An arginine on a strand of the target, a YaeQ family protein from an unclassified Mesosutterella, lies against a leucine, a tyrosine and two acidic side chains of a 71-residue minibinder. It belongs to a site built mostly of strands, across which the binder lays two helices.

Target sequence: MALGSTIYKVELDISDLDRSYYASHSLTVARHPSETESRLMLRLLAFSLWGSPTLRFIDGLSRDGEPALMDVDDTGWTSRWIELGVPAVKLVRKAAGRSSKVIVLSYGESRISQWWQSGRADFEKVGRLGVYWISDDELAALAGLCGRHMRLAVTVQDKIAYVADALGHNIEIDVKTLKTPRAD

Starting binder sequence: MSDSDDDSEKREIKRILRSILMFVRQLILRLYDELEAVGPDSEEARRIREMLRILRSIEQEILAMLRALSQ

Here is the predicted structure of the unmutated complex.
């Protein structure tokens, strides 16, 4: 028997002082039964950090080779390809050939260490690639905000995401950098 | 030394402004929840929208101050 996806409604208010992005988004996000609430909330964090009027979720755990979020410019070209987790070097190279920027937001501290150590030389050759991560405690705090109907306000300054909800919770997420993309 | 003191003062002001901003934003979020629970043409809805207008104005001022302090 196939289990259906769970639908989440999110009112997300973004004030990103690092990139001067200020917008309110009304989002409908599907969570596949195999996707954790932690990963869902990480998708919302990625949207907050790199959101735009055209950034979209690729819902569920889609087929290999699809991003978690993608952004498309006015010409139909993929401006940003966003991966969550610890994608293989092959996937990152593929994404870099098909988009202007590749962003990886990693979680799971133990597997991040192994993944980065193993692939570092190859990842560092990908100029379009940015690699960021958050701690296990930060992901757990973020996951604690999860609900079927969420109102979230995210302020970003100095690479720290300050997340507030309508229930009085406040969390801080220090978005750590393993690799910065080269400008072009 | 005065450059170092100026940077330290800016960081402290930013910290205070962020704290106030988070509080103001929590109030705004709670008021949107309350607004959904009342009739759209009710006296309560009118009062909530007025409070939201004031809080959004304060929010905008804090964001402007934070932008001015960013380099």
């Amino acid at each position: 028997m196939a289990l259906g996806s769970t639908i989440y409604k999110v009112e997300l208010d973004i004030s990103d002082l690092d990139r001067s992005y200020y917008a309110s988004h009304s989002l409908t996000v599907a969570r596949h039964p195999s996707e954790t609430e932690s990963r869902l909330m990480l998708r919302l964090l990625a949207f907050s950090l790199w959101g735009s009027p055209t950034l979209r979720f690729i819902d569920g755990l889609s087929r290999d080779g699809e991003p978690a979020l993608m952004d498309v410019d006015d010409t139909g070209w993929t401006s940003r390809w966003i991966e969550l987790g610890v994608p293989a070097v092959k996937l990152v190279r593929k994404a870099a050939g098909r988009s202007s920027k590749v962003i990886v937001l990693s979680y799971g501290e133990s597997r991040i260490s192994q993944w980065w150590q193993s692939g570092r030389a190859d990842f560092e050759k990908v100029g379009r690639l940015g690699v960021y991560w958050i701690s296990d405690d930060e992901l757990a705090a973020l996951a604690g905000l999860c609900g079927r109907h969420m109102r979230l306000a995210v302020t970003v300054q100095d690479k720290i995401a300050y997340v507030a909800d309508a229930l009085g919770h406040n969390i801080e997420i220090d978005v750590k950098t393993l690799k910065t993309p080269r400008a072009d | 030394m005065s450059d170092s003191d100026d940077d330290s003062e800016k960081r402290e002001i930013k910290r205070i402004l962020r704290s106030i901003l988070m509080f103001v934003r929590q109030l705004i979020l709670r008021l949107y929840d309350e607004l959904e629970a009342v009739g759209p043409d009710s006296e309560e809805a009118r009062r909530i929208r007025e409070m939201l207008r004031i809080l959004r104005s304060i929010e905008q001022e804090i964001l402007a101050m934070l932008r001015a302090l960013s380099q």

All structures and binding outcomes here come from computation, and none has been measured.

The arginine is target R151. Binder helix 1 reaches from target D158, past Y162 and A153, to this residue, while helix 2 meets target D13, S15, L17 and Q157. Each candidate carries replacements in the best binder so far, called the parent sequence.

The first candidate changes F to P at position 23 and R to Y at position 25, and is predicted to hold the target better. In helix 1, Y25 gives up the arginine's salt bridge to target D13 but keeps the hydrogen bonds to S15 and T155 and the packing against A153. A rigid ring may suit this surface, although neither replacement can be credited alone. Position 23 has no steady target contact before or after, and proline usually strains a helix. Both are carried forward.

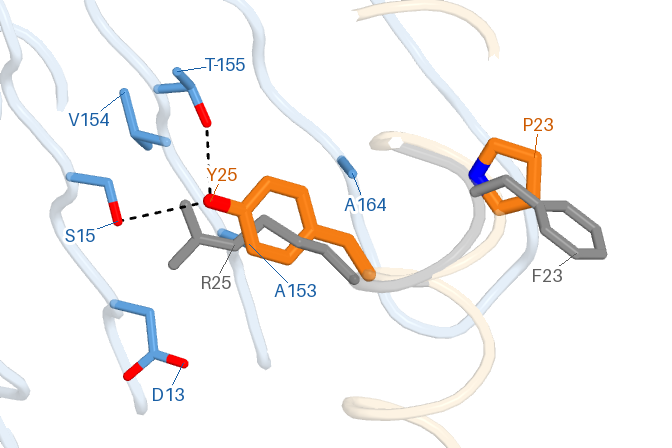
R to Y at position 25 and F to P at position 23, with old side chains gray, new ones orange, and target residues including D13, S15 and T155 blue. Dashes in these pictures mark polar contacts in a single prediction; the text follows the consensus of the predictions, so the two can differ.

Changing D to V at position 33 and L to K at position 63 brings a probable large impairment. In the parent sequence, D33 pairs with target R151 and L63 rests against target S15. The candidate cannot be placed reliably, so a lost charge pair and an ill-suited lysine are only possible explanations.

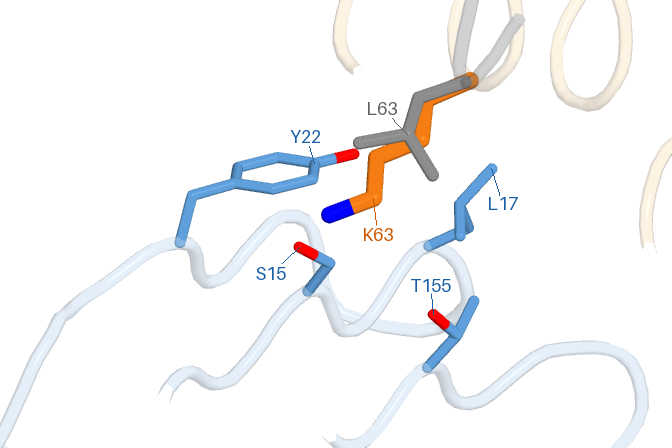
L to K at position 63, overlaid on the earlier pose beside target S15, L17 and Y22.

Predicted affinity after R to I at position 18 stands far above that of the parent sequence. The arginine's hydrogen bonds to target Q157 and Y162 disappear, while isoleucine still packs against Y162, suggesting that this ring favors a compact nonpolar neighbor. Elsewhere, binder R15 gains a salt bridge to target E172, though binder Y25 loses its hydrogen bond to target T155. The replacement is kept.

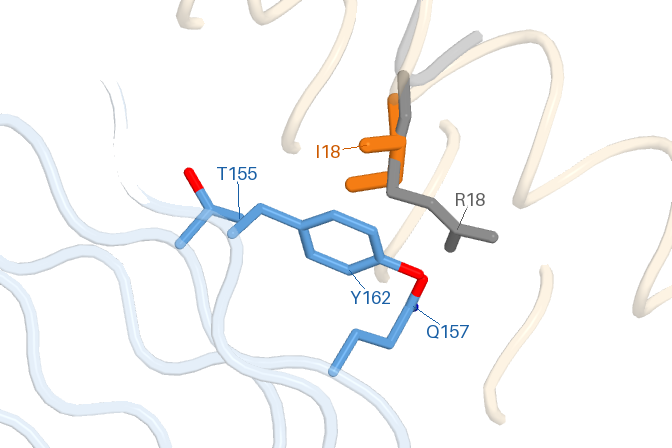
R to I at position 18, with target T155, Q157 and Y162.

Modelled engagement wanes sharply with Q to R at position 26 and D to A at position 33. Binder Q26 hydrogen-bonds to target N170 and the backbone of G168 and H169, whereas arginine merely lies against G168. Alanine cannot pair with target R151. Either loss could be responsible.

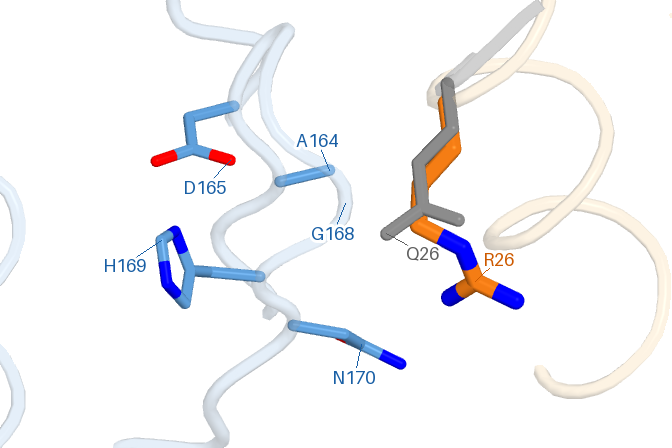
Q to R at position 26, with target G168, H169 and N170.

According to the prediction, D to Q at position 33 with L to F at position 66 makes the binder far worse at holding the target. Neutral glutamine only grazes target R151, while F66 still touches target L17 and Q157 but lacks the backbone hydrogen bond to Q157. The two effects cannot be separated here.

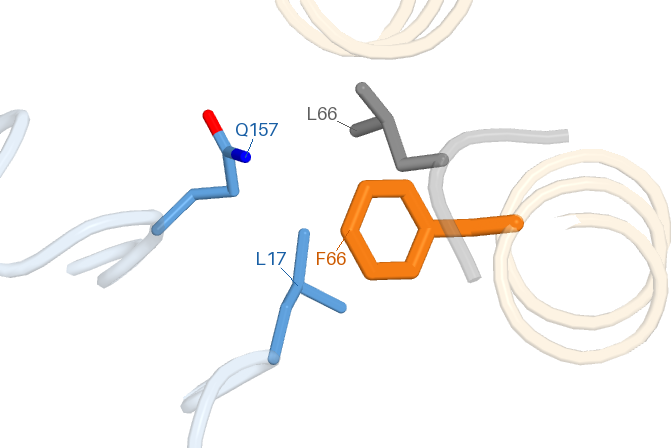
L to F at position 66, with target L17 and Q157.

Changing Y to L at position 32 is probably a wash. Both side chains pack against target R151, so the ring and hydroxyl appear dispensable. The parent sequence keeps tyrosine.

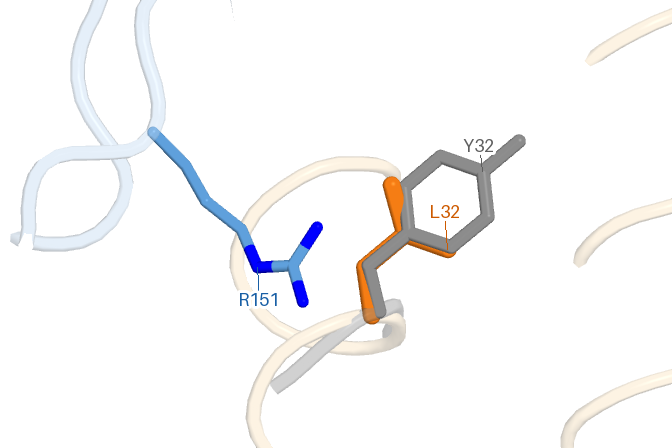
Y to L at position 32, with target R151.

Computed affinity after S to G at position 4 is about level with that of the parent sequence. Neither residue, near the start of helix 1, makes lasting contact with the target, and serine stays.

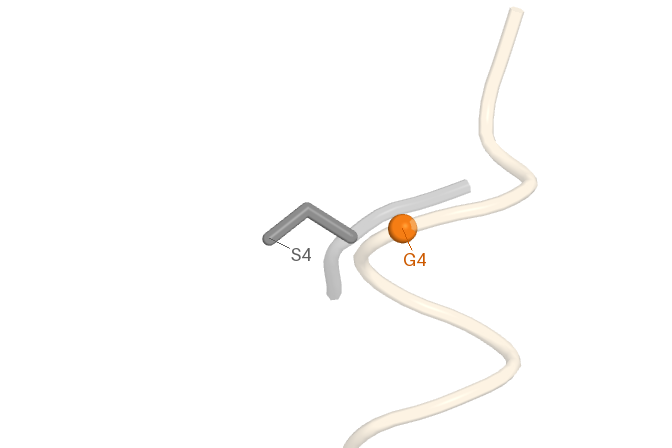
S to G at position 4, with no target residue close enough to draw.

With M to H at position 22, predicted engagement falls steeply. The binder's methionine lies across target Y162, A164 and N170, and the histidine candidate has no dependable modelled placement. A stiff, polar ring presumably fits this patch less well than a flexible, nonpolar chain.

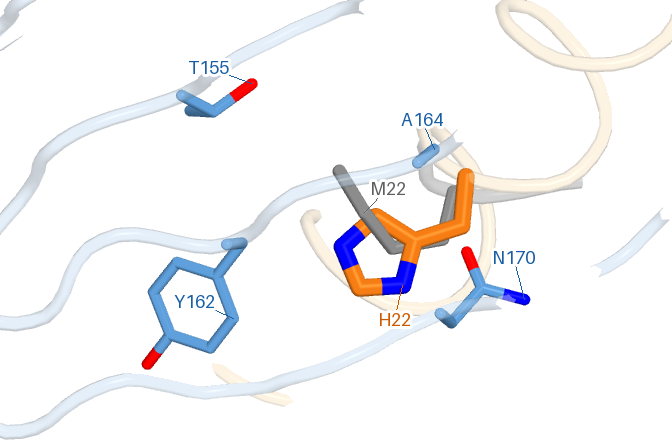
M to H at position 22, with target Y162, A164 and N170.

Combining L to G at position 29 with L to F at position 66 is predicted to loosen the binder's hold. Glycine forfeits the leucine's packing against target R151, L152, A153, D165 and A166, and may also weaken helix 1. The binder shifts, and its F66 now reaches target T155 and Y162 as well as L17. Either replacement may contribute.

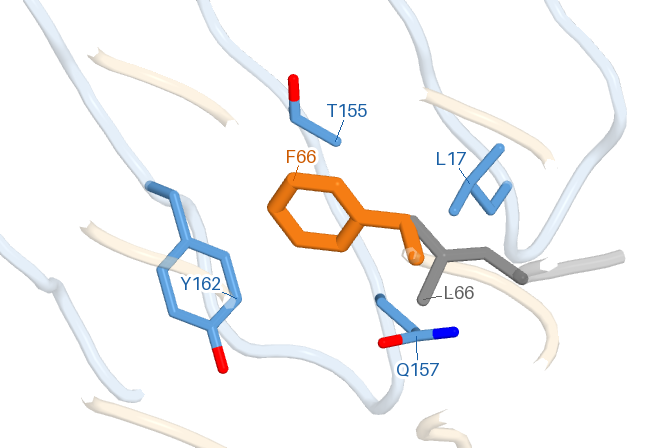
L to F at position 66, with target L17, T155, Q157 and Y162.

On its own, L to V at position 66 is a probable large impairment. Valine still touches target L17 and Q157, but the backbone hydrogen bond to Q157 is gone. Its shorter reach and lower helix propensity may matter, since the contacts alone hardly explain so large a drop.

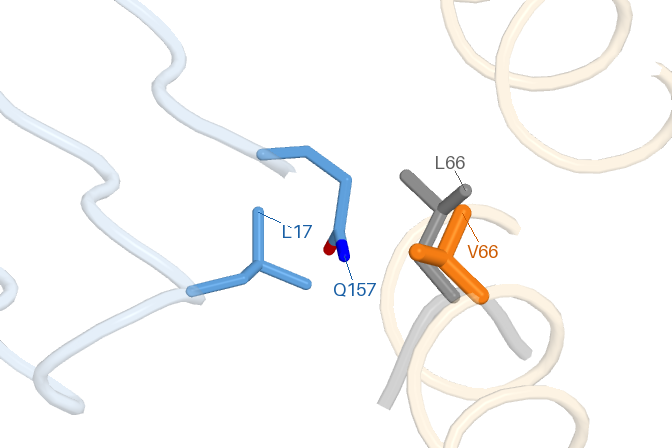
L to V at position 66, with target L17 and Q157.

Expected affinity after L to F at position 29 and D to F at position 33 lies below that of the parent sequence. Binder F29 covers the same target residues as leucine, while F33 loses touch with target R151. Binder Y25 also loses its hydrogen bond to target S15. The missing salt bridge is a plausible cause.

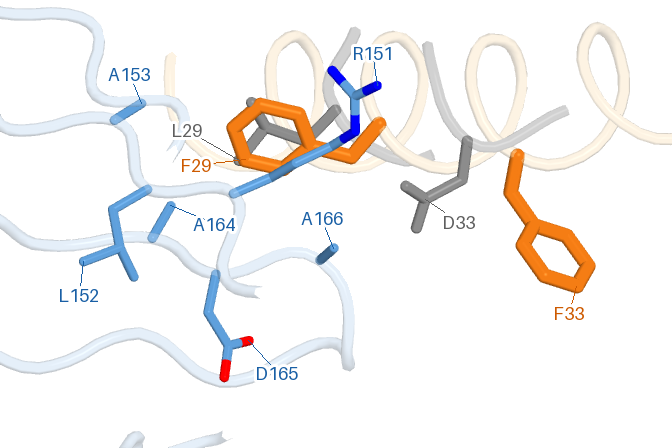
L to F at position 29 and D to F at position 33, with target R151, A153 and A166.

Modelled engagement intensifies with L to F at position 29 and S to N at position 70. Binder F29 again retains the leucine's partners, and N70, at the end of helix 2, preserves the hydrogen bond to target Q157. The ring may fill its patch more fully, but the unchanged contacts do not show which replacement helps. Both are adopted, and the contrast with the preceding candidate points toward F33 as the liability there.

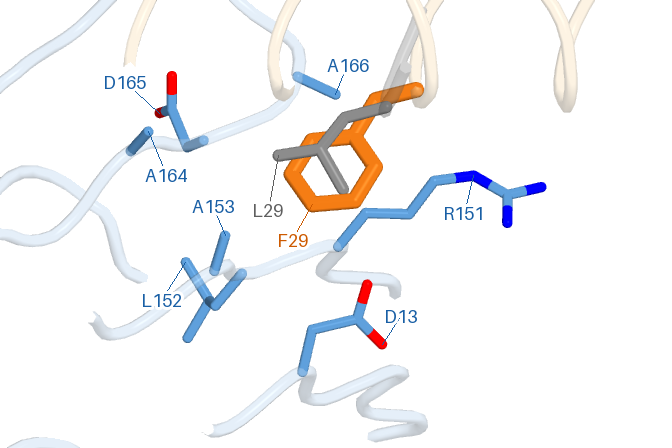
L to F at position 29, with target D13, R151, A153 and A166.

The prediction for F to Q at position 29 with E to K at position 36 is a far weaker hold. No trustworthy arrangement of the complex emerges. By inference, glutamine is too polar for the patch the ring covers, and lysine puts a like charge where glutamate pairs with target R151.

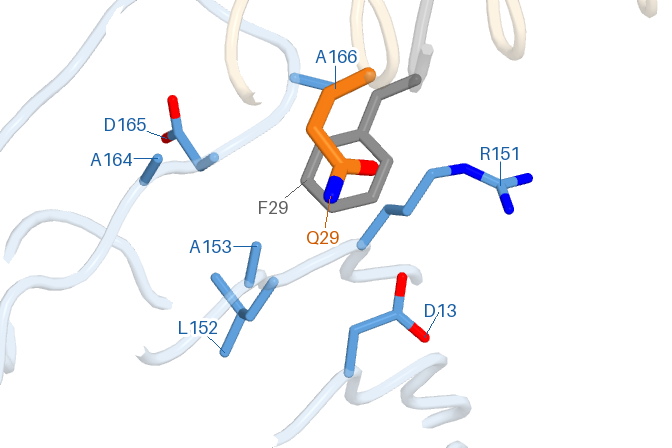
F to Q at position 29, with target R151, L152, A153 and A166.

In helix 2, R to N at position 56 with R to M at position 67 is a probable impairment. Asparagine loses the salt bridge to target D13. Methionine keeps the contact with target L17 and adds Y22, which binder L63 no longer touches. The new packing apparently fails to repay these losses.

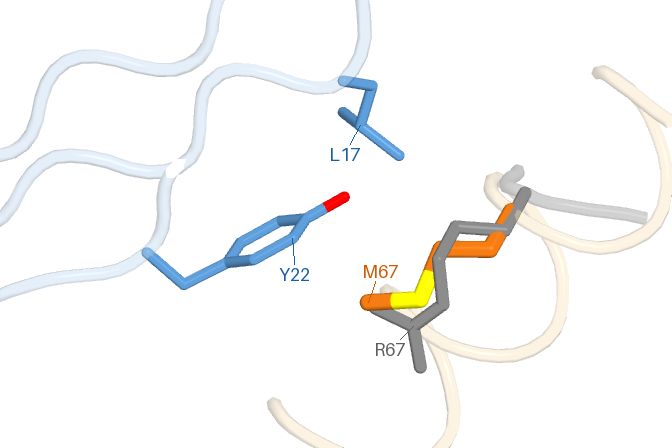
R to M at position 67, with target L17 and Y22.

Predicted affinity after Y to L at position 32, now alongside binder F29, again stands about level with that of the parent sequence. Leucine takes over the packing against target R151 without evident advantage, so tyrosine remains.

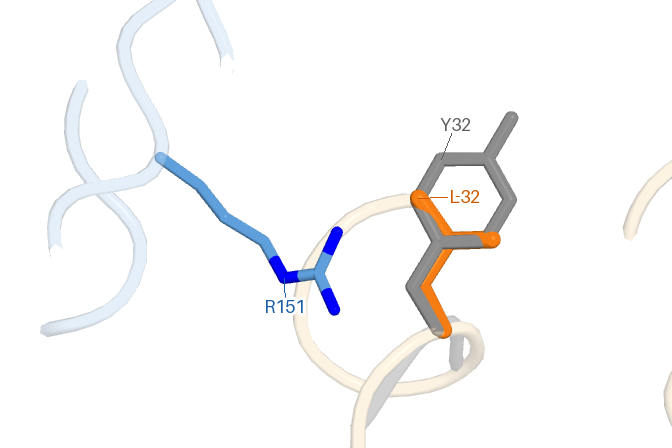
Y to L at position 32, beside target R151.

Computed engagement strengthens with Q to N at position 26. The shorter amide keeps the hydrogen bond to target N170 and the contact with G168, but bonds to the backbone of D165 instead of G168 and H169. Binder M22 also picks up target V163, suggesting a snugger fit for helix 1. This candidate becomes the parent sequence.

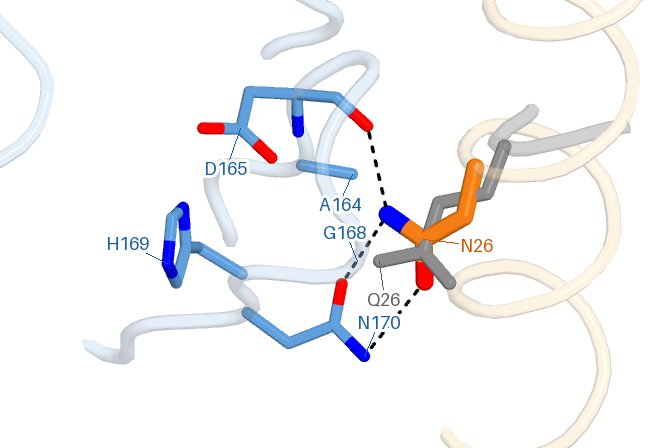
Q to N at position 26, with target D165, G168, H169 and N170.

According to the prediction, E to D at position 36 leaves the binder's hold about the same. Either acid forms the salt bridge to target R151, so length seems unimportant here. Glutamate is retained.

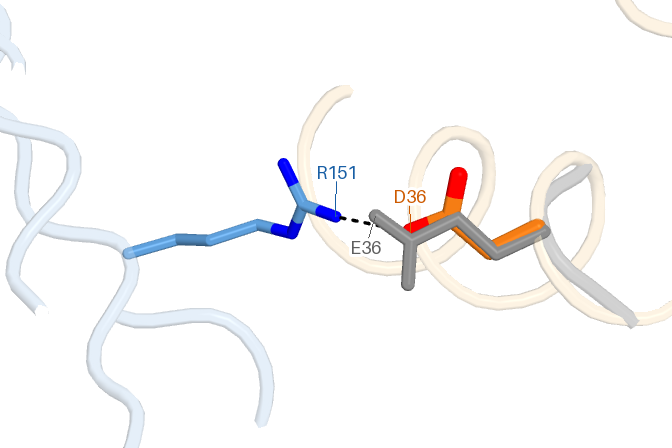
E to D at position 36, with target R151.

Changing R to K at position 11 probably makes no difference. The charge is conserved, neither side chain touches the target consistently, and arginine stays.

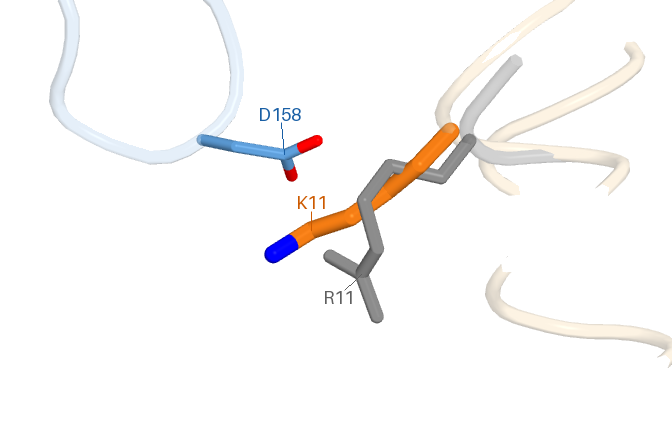
R to K at position 11, with target D158.

The best design overall carries P23, Y25, I18, F29, N70 and N26. It is predicted to bind far better than the starting binder, with a confidently modelled interface.

Final binder sequence: MSDSDDDSEKREIKRILISILMPVYNLIFRLYDELEAVGPDSEEARRIREMLRILRSIEQEILAMLRALNQ

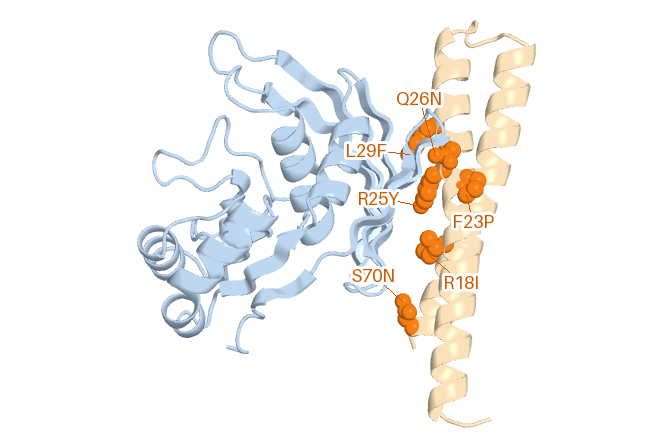
The whole final complex, with the target pale blue, the binder pale orange and side chains that differ from the start as orange spheres.

For this target, the predictions favor a helix 1 that lays nonpolar side chains on the strands: isoleucine at position 18 against target Y162, methionine at 22 across Y162 to A164, and a bulky residue such as phenylalanine at 29 over A153 and its neighbors. Between them, they favor asparagine at 26 for its hydrogen bonds and accept tyrosine at 25. Acids at 33 and 36 suit target R151, and arginine at 56 suits target D13, although each is removed only alongside another replacement. On helix 2, leucine is preferred at 66, while serine or asparagine at 70 reaches target Q157. Binder positions 4, 11 and 32 tolerate the replacements tried. The predictions argue directly against histidine at 22 and valine at 66, and less directly against glycine or glutamine at 29, arginine at 26, and loss of negative charge around target R151.